# A helical minibinder against transcription elongation factor GreA

Target, GreA from Pseudomonadota (possibly a single domain of the protein): MIDVTKMPNNGRVIFGATVTVLNLDSDEEQTYRIVGDDEADFKQNLISVNSPIARGLIGKEEDDVVVIKTPGGEVEFEVIKVEYL

Starting binder, 92 residues: SPLPEFEVRVLREAMRRGIEYAKENGIDDEDLRLVVFKVAARVARENGVRLNNKLYKAVKRAQEKFGPDMTAEEKYAAIRAAFEKELEAQQQ

Structure prediction before any mutation:
Amino acid sequence: MIDVTKMPNNGRVIFGATVTVLNLDSDEEQTYRIVGDDEADFKQNLISVNSPIARGLIGKEEDDVVVIKTPGGEVEFEVIKVEYL
Amino acid sequence: SPLPEFEVRVLREAMRRGIEYAKENGIDDEDLRLVVFKVAARVARENGVRLNNKLYKAVKRAQEKFGPDMTAEEKYAAIRAAFEKELEAQQQ
Repeated sequence: MIDVTKMPNNGRVIFGATVTVLNLDSDEEQTYRIVGDDEADFKQNLISVNSPIARGLIGKEEDDVVVIKTPGGEVEFEVIKVEYL
Repeated sequence: SPLPEFEVRVLREAMRRGIEYAKENGIDDEDLRLVVFKVAARVARENGVRLNNKLYKAVKRAQEKFGPDMTAEEKYAAIRAAFEKELEAQQQ
């Protein structure tokens, strides 16, 4: 299992990363941590790596603007910050 | 609250850089706003300034109005004009 606290932060979103995004429609910032399915808890902003939001964010870097299709509709984020906490 | 003059100058330059990047790389398709805004966001952040969703929405709305016969240069001009109009509104 990757321990992101021991990796150099190159600004890329990977499994275990903590990602702050700006929702470009609502102007609200949201912070997610990308975790495994067993650890997911949307109420605590722990999103499964297999979720649509996480799949759209994996591989992205700070300043990227991403468009993600979710079951609830399309969401557009700017990646504000990527942290390995 | 109104944007300080310094931030306005940074954001104007950030958009100019974003447009030049798109032009240099031949980007005038559905990804235009995403590419321009990413470059602009990076330039702004390097100068301690953040873009905001109203600036993004202005660009997105302009892109949504592109006609089938618009040239790349017309698209770039439309994006730049929409951003500038919103930026001036935020300076007030």

The site on GreA is made of strands and their adjoining loops. Its hydrophobic residues, L22, L24, V65, V67 and I80, lie among many acidic ones: D25, D27, E29, E61, E62, D63, D64, E76 and E78. The binder meets this surface with helix 2, helix 3 and the loop between them.

All structures here are models of the binder with its target, and the outcomes are predicted from them rather than measured. Each design adds one mutation to the template, the best design up to that point, and is compared with it.

## The connecting loop and helix 2

R50L, in the binder's loop, is predicted to be very harmful. In the template, R50 forms a salt bridge with target E29 and lies against I80. Leucine could offer I80 a hydrophobic surface but has no charge for E29, and the design cannot be placed on the target with confidence. The missing charge is a likely cause.

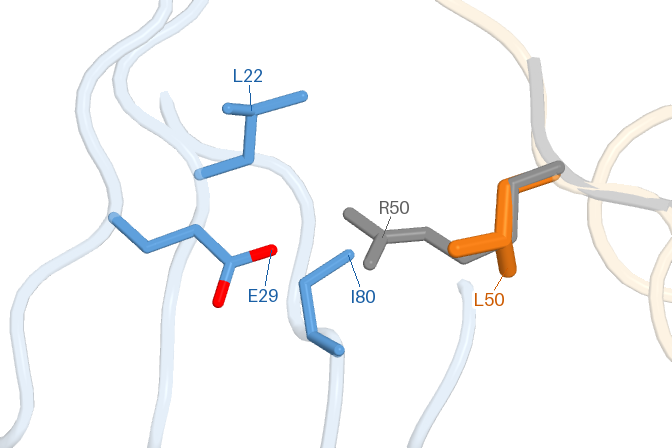
R50L laid onto the template's pose near target L22, E29 and I80, with the old side chain in gray, the new one in orange and target residues in blue. Only one of the repeated predictions is pictured each time, with dashes for its possible hydrogen bonds; the text follows the consensus of the predictions, so the two can differ.

With L34I, in helix 2, predicted binding is essentially unchanged. Leucine rests on target V65 and V67, whereas isoleucine reaches only V65. The V67 contact seems dispensable when a similar hydrophobic side chain still covers V65. The template keeps L34.

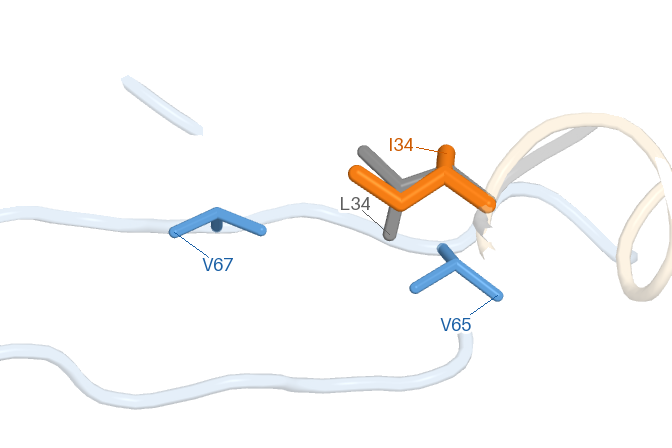
L34I beside target V65 and V67.

R45I, further along helix 2, greatly reduces predicted binding. Arginine pairs with target D63, and the isoleucine design has no reliable bound model. A hydrophobic side chain is presumably a poor partner for this acidic patch.

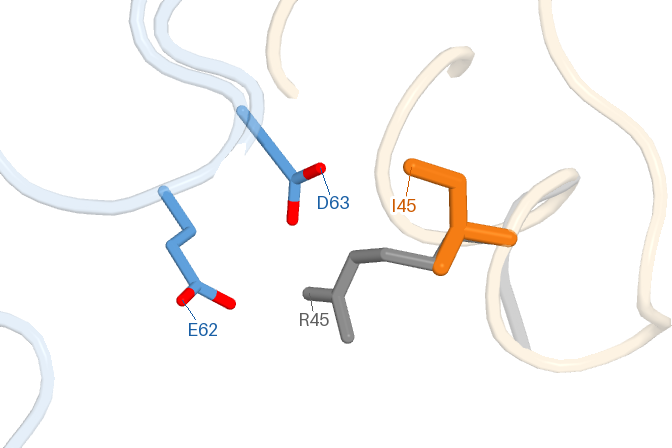
R45I laid onto the template's pose near target E62 and D63.

## Helices 3 and 4 and the loop

K60E, in helix 3, is predicted to be strongly deleterious. The lysine lies along target E76 and forms a salt bridge with it. Glutamate would set one negative charge against another, which may be why no convincing complex emerges.

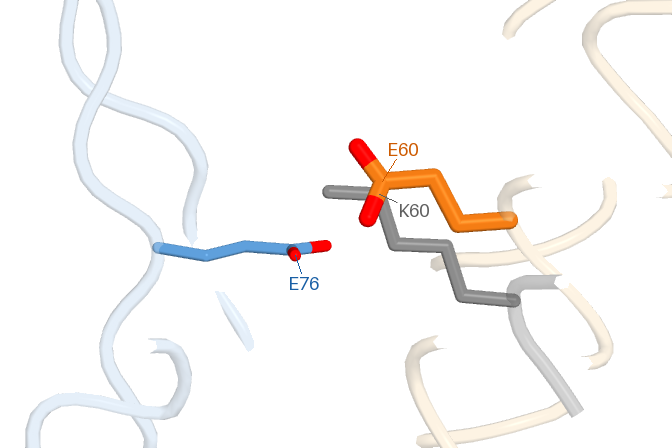
K60E beside target E76.

The K85R mutation in helix 4 is predicted to be neutral. Neither side chain makes a lasting contact with GreA, and the swap preserves the charge, so little change is to be expected. It is not carried forward.

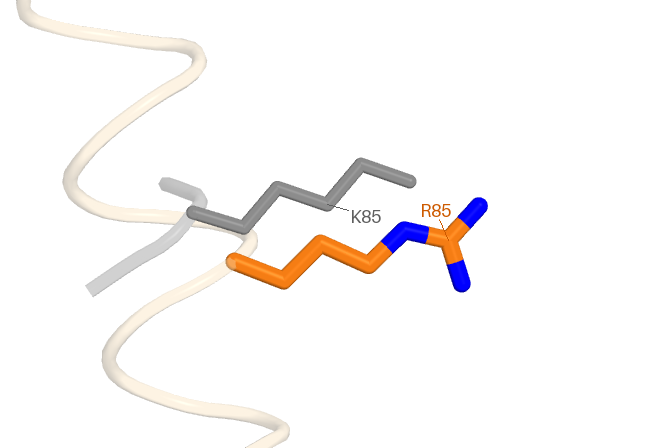
K85R, with no target residue close enough to be drawn.

The R50N design is predicted to bind much more weakly. Asparagine is polar, but it is short and uncharged, so it cannot reproduce the loop arginine's salt bridge to target E29. As with leucine, the binder's placement becomes uncertain, suggesting that polarity alone is not enough here.

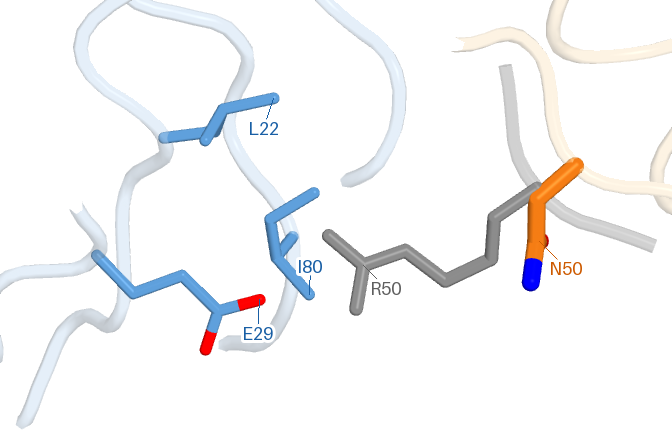
R50N near target L22, E29 and I80.

Predicted binding is sharply reduced by Y56I, in helix 3. Tyrosine contacts target L24, V65 and E76 and hydrogen-bonds to E76, while the isoleucine design gives no trustworthy arrangement. Isoleucine has neither a flat ring nor a polar group, and either could matter where hydrophobic and acidic surfaces meet.

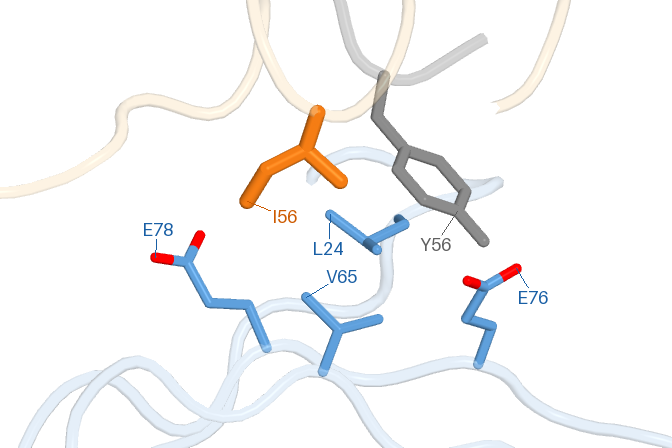
Y56I among target L24, V65, E76 and E78.

## Helix 2 against D63 and V65

R42A is predicted to be harmful. Both arginine and alanine touch target D63, so the contacts alone do not explain the drop. One possibility is that the arginine's positive charge helps near this cluster of acids even without a steady salt bridge.

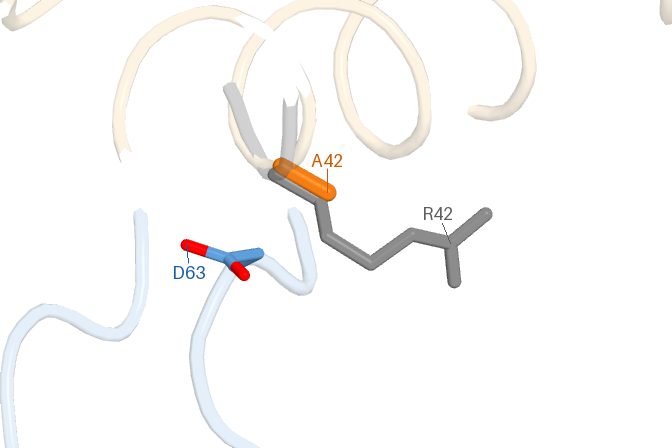
R42A beside target D63.

F37L also reduces predicted binding. The phenylalanine sits against target V65, and with leucine the model does not settle on a dependable complex. The larger ring may fill this space better or help support the binder's own helices.

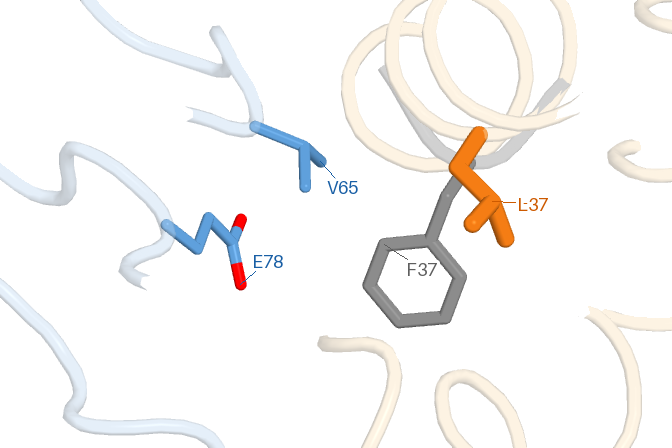
F37L near target V65 and E78.

## Around L22, L24 and D63

N53T, in helix 3, improves predicted binding. Asparagine contacts target L24 and D27. Threonine keeps both, extends the packing to L22 and forms a hydrogen bond with D27. Its methyl and hydroxyl groups appear well matched to a spot where leucines adjoin an aspartate. This design becomes the template.

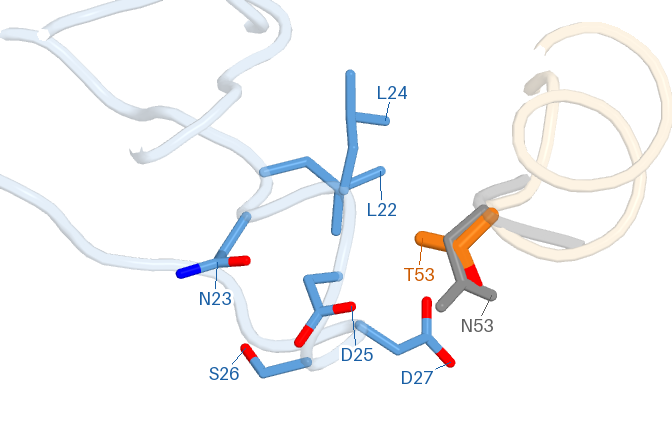
N53T beside target L22, N23, L24, D25, S26 and D27.

R42P is predicted to be severely deleterious. In the new template, R42 lies against target D63 and forms salt bridges with both E61 and D63. Proline makes no stable contact, and binder K38 also loses its packing against E61 and D63. Besides removing the charge, proline lacks the backbone NH that a helix needs, so it may disturb helix 2 itself.

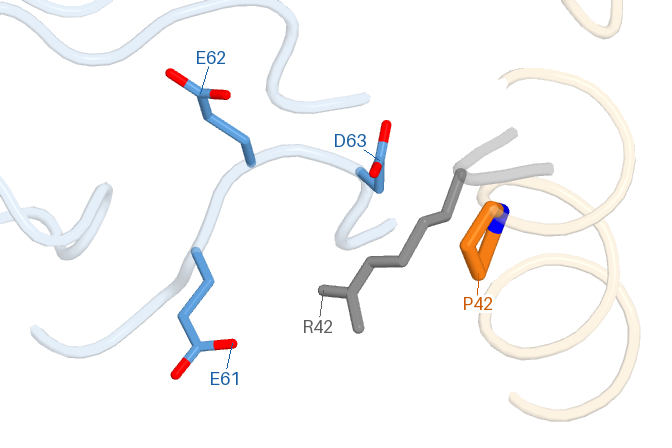
R42P near target E61, E62 and D63.

With R50Y, predicted binding is far weaker. Tyrosine holds neither the salt bridge to target E29 nor the contact with I80. Elsewhere, binder K60 gains a salt bridge to D25, while K38 stops packing on E61 and D63. Hydrophobic, small polar and aromatic replacements all fare badly at position 50, which points to a need for arginine's charge and reach.

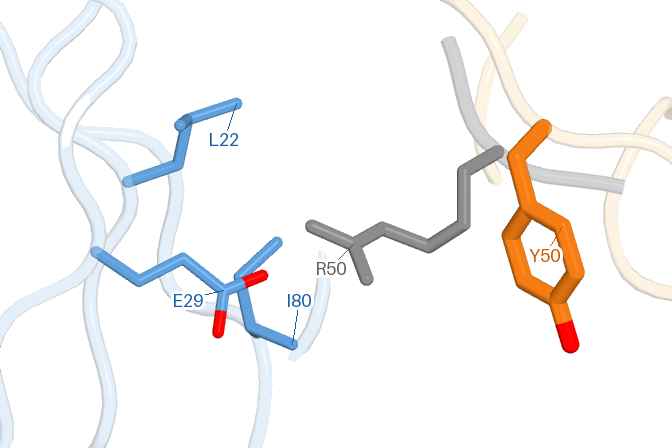
R50Y near target L22, E29 and I80.

## Helix 1 and the faces of helices 3 and 2

M15F, in helix 1, is predicted to be beneficial. Neither methionine nor phenylalanine has a steady contact with GreA, so the interface offers no explanation. The ring might improve packing within the binder, though that is conjecture. The template now carries M15F and N53T.

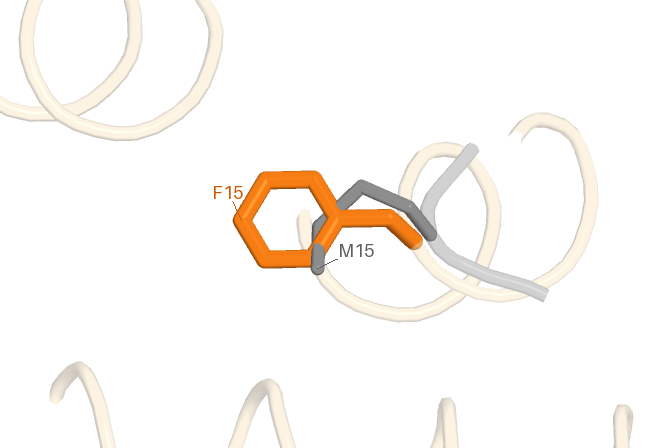
M15F, with no target residue close enough to be drawn.

K57Q, in helix 3, is predicted to be harmless but brings no clear gain. Lysine rests on target D25 and hydrogen-bonds to its backbone. Glutamine instead hydrogen-bonds to D25 and to the backbone of L24. A neutral polar side chain seems to serve about as well as a positive one here, and K57 stays.

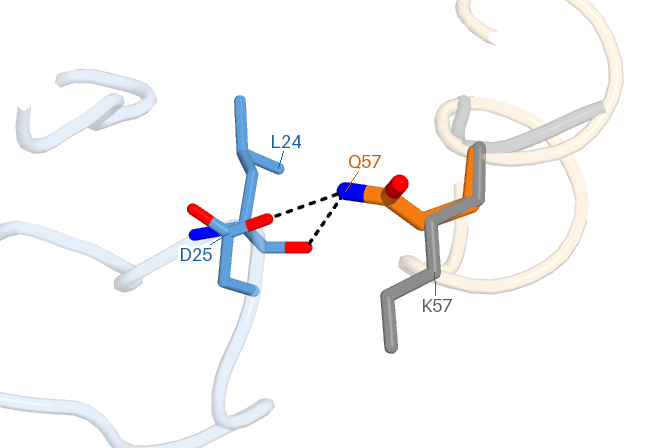
K57Q beside target L24 and D25.

The T53S design is predicted to bind more weakly. Serine keeps the hydrogen bond to target D27 and the contacts with L24 and D27, but no longer reaches L22. Binder R50 picks up a contact with I80, without making up the difference. Since serine is threonine minus a methyl group, that group's packing on L22 probably contributes to threonine's advantage over both serine and asparagine.

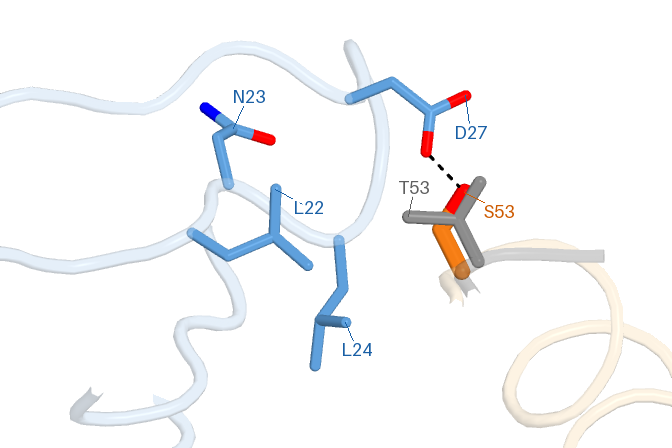
T53S beside target L22, N23, L24 and D27.

Y56H is predicted to be helpful. Histidine keeps tyrosine's contact with target L24, gives up those with V65 and E76, and hydrogen-bonds to E78 rather than E76. Elsewhere, binder R42 gains a salt bridge to D63 and R50 packs on I80, so the binder may sit slightly differently. Taken with Y56I, this suggests that the position favors a ring able to hydrogen-bond to a glutamate, and that the partner need not be E76. The mutation joins the template.

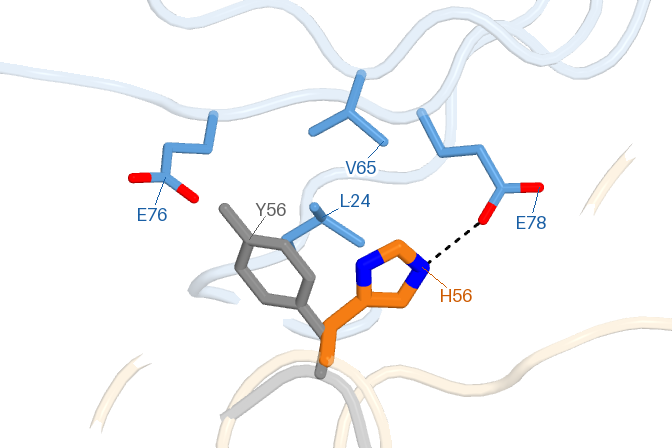
Y56H among target L24, V65, E76 and E78.

R42Y reduces predicted binding. Arginine lies against target D63 and forms a salt bridge with it, whereas tyrosine only grazes that residue. Alanine, proline and tyrosine differ widely in shape, but all remove the positive charge, the simplest reading of their shared decline. R42 is retained.

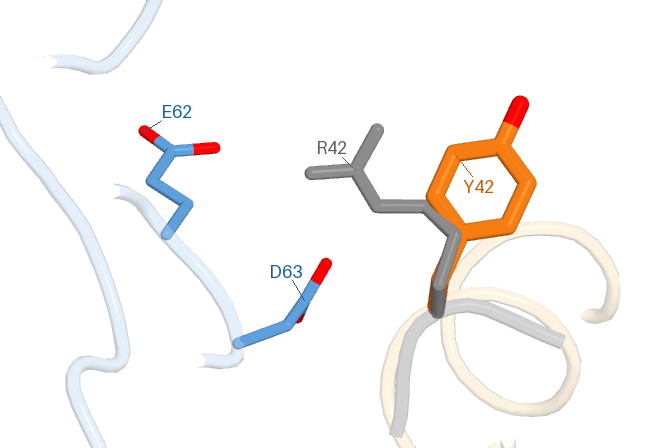
R42Y near target E62 and D63.

## The resulting complex

The best design overall carries M15F, N53T and Y56H. Its predicted binding is greatly improved over the starting binder's, and its interface is modeled with confidence.

Final binder: SPLPEFEVRVLREAFRRGIEYAKENGIDDEDLRLVVFKVAARVARENGVRLNTKLHKAVKRAQEKFGPDMTAEEKYAAIRAAFEKELEAQQQ

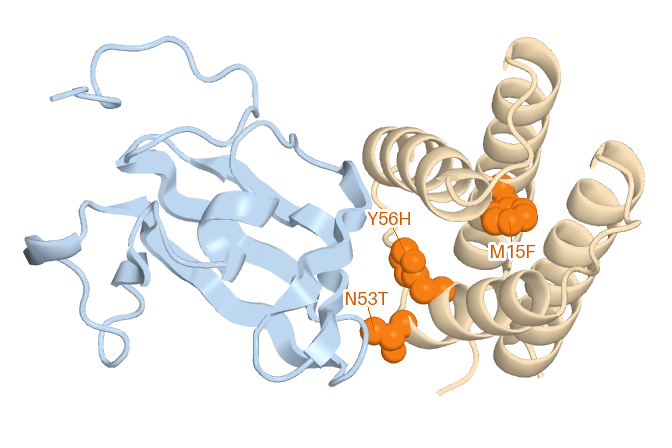
The whole final complex, with the target in pale blue, the binder in pale orange and the side chains that differ from the start as orange spheres.

## What this site wants from a binder

The predictions favor long, positively charged side chains facing GreA's acids: binder R42 and R45 at target D63, R50 at E29, and K60 at E76. Binder R33 also pairs with E76, and K38 with E61 and D64, while A41 rests on D63, though these positions are untested.

At the hydrophobic patches, the models favor a close fit. Binder position 34 accepts leucine or isoleucine against V65. Position 37 does better with phenylalanine than leucine, although F37 has no steady target contact in the final model. Position 53 prefers threonine, which packs on L22 and L24 while hydrogen-bonding to D27. Position 56 prefers a polar ring, with histidine the best of those tried, touching L24 and bonding to E78. Away from the interface, phenylalanine is favored at position 15, and positions 57 and 85 tolerate glutamine and arginine, respectively.

The changes predicted to be most costly are removing the charge at binder position 45 or 50, placing an acid opposite E76, putting proline in helix 2, and replacing the ring at position 56 with isoleucine.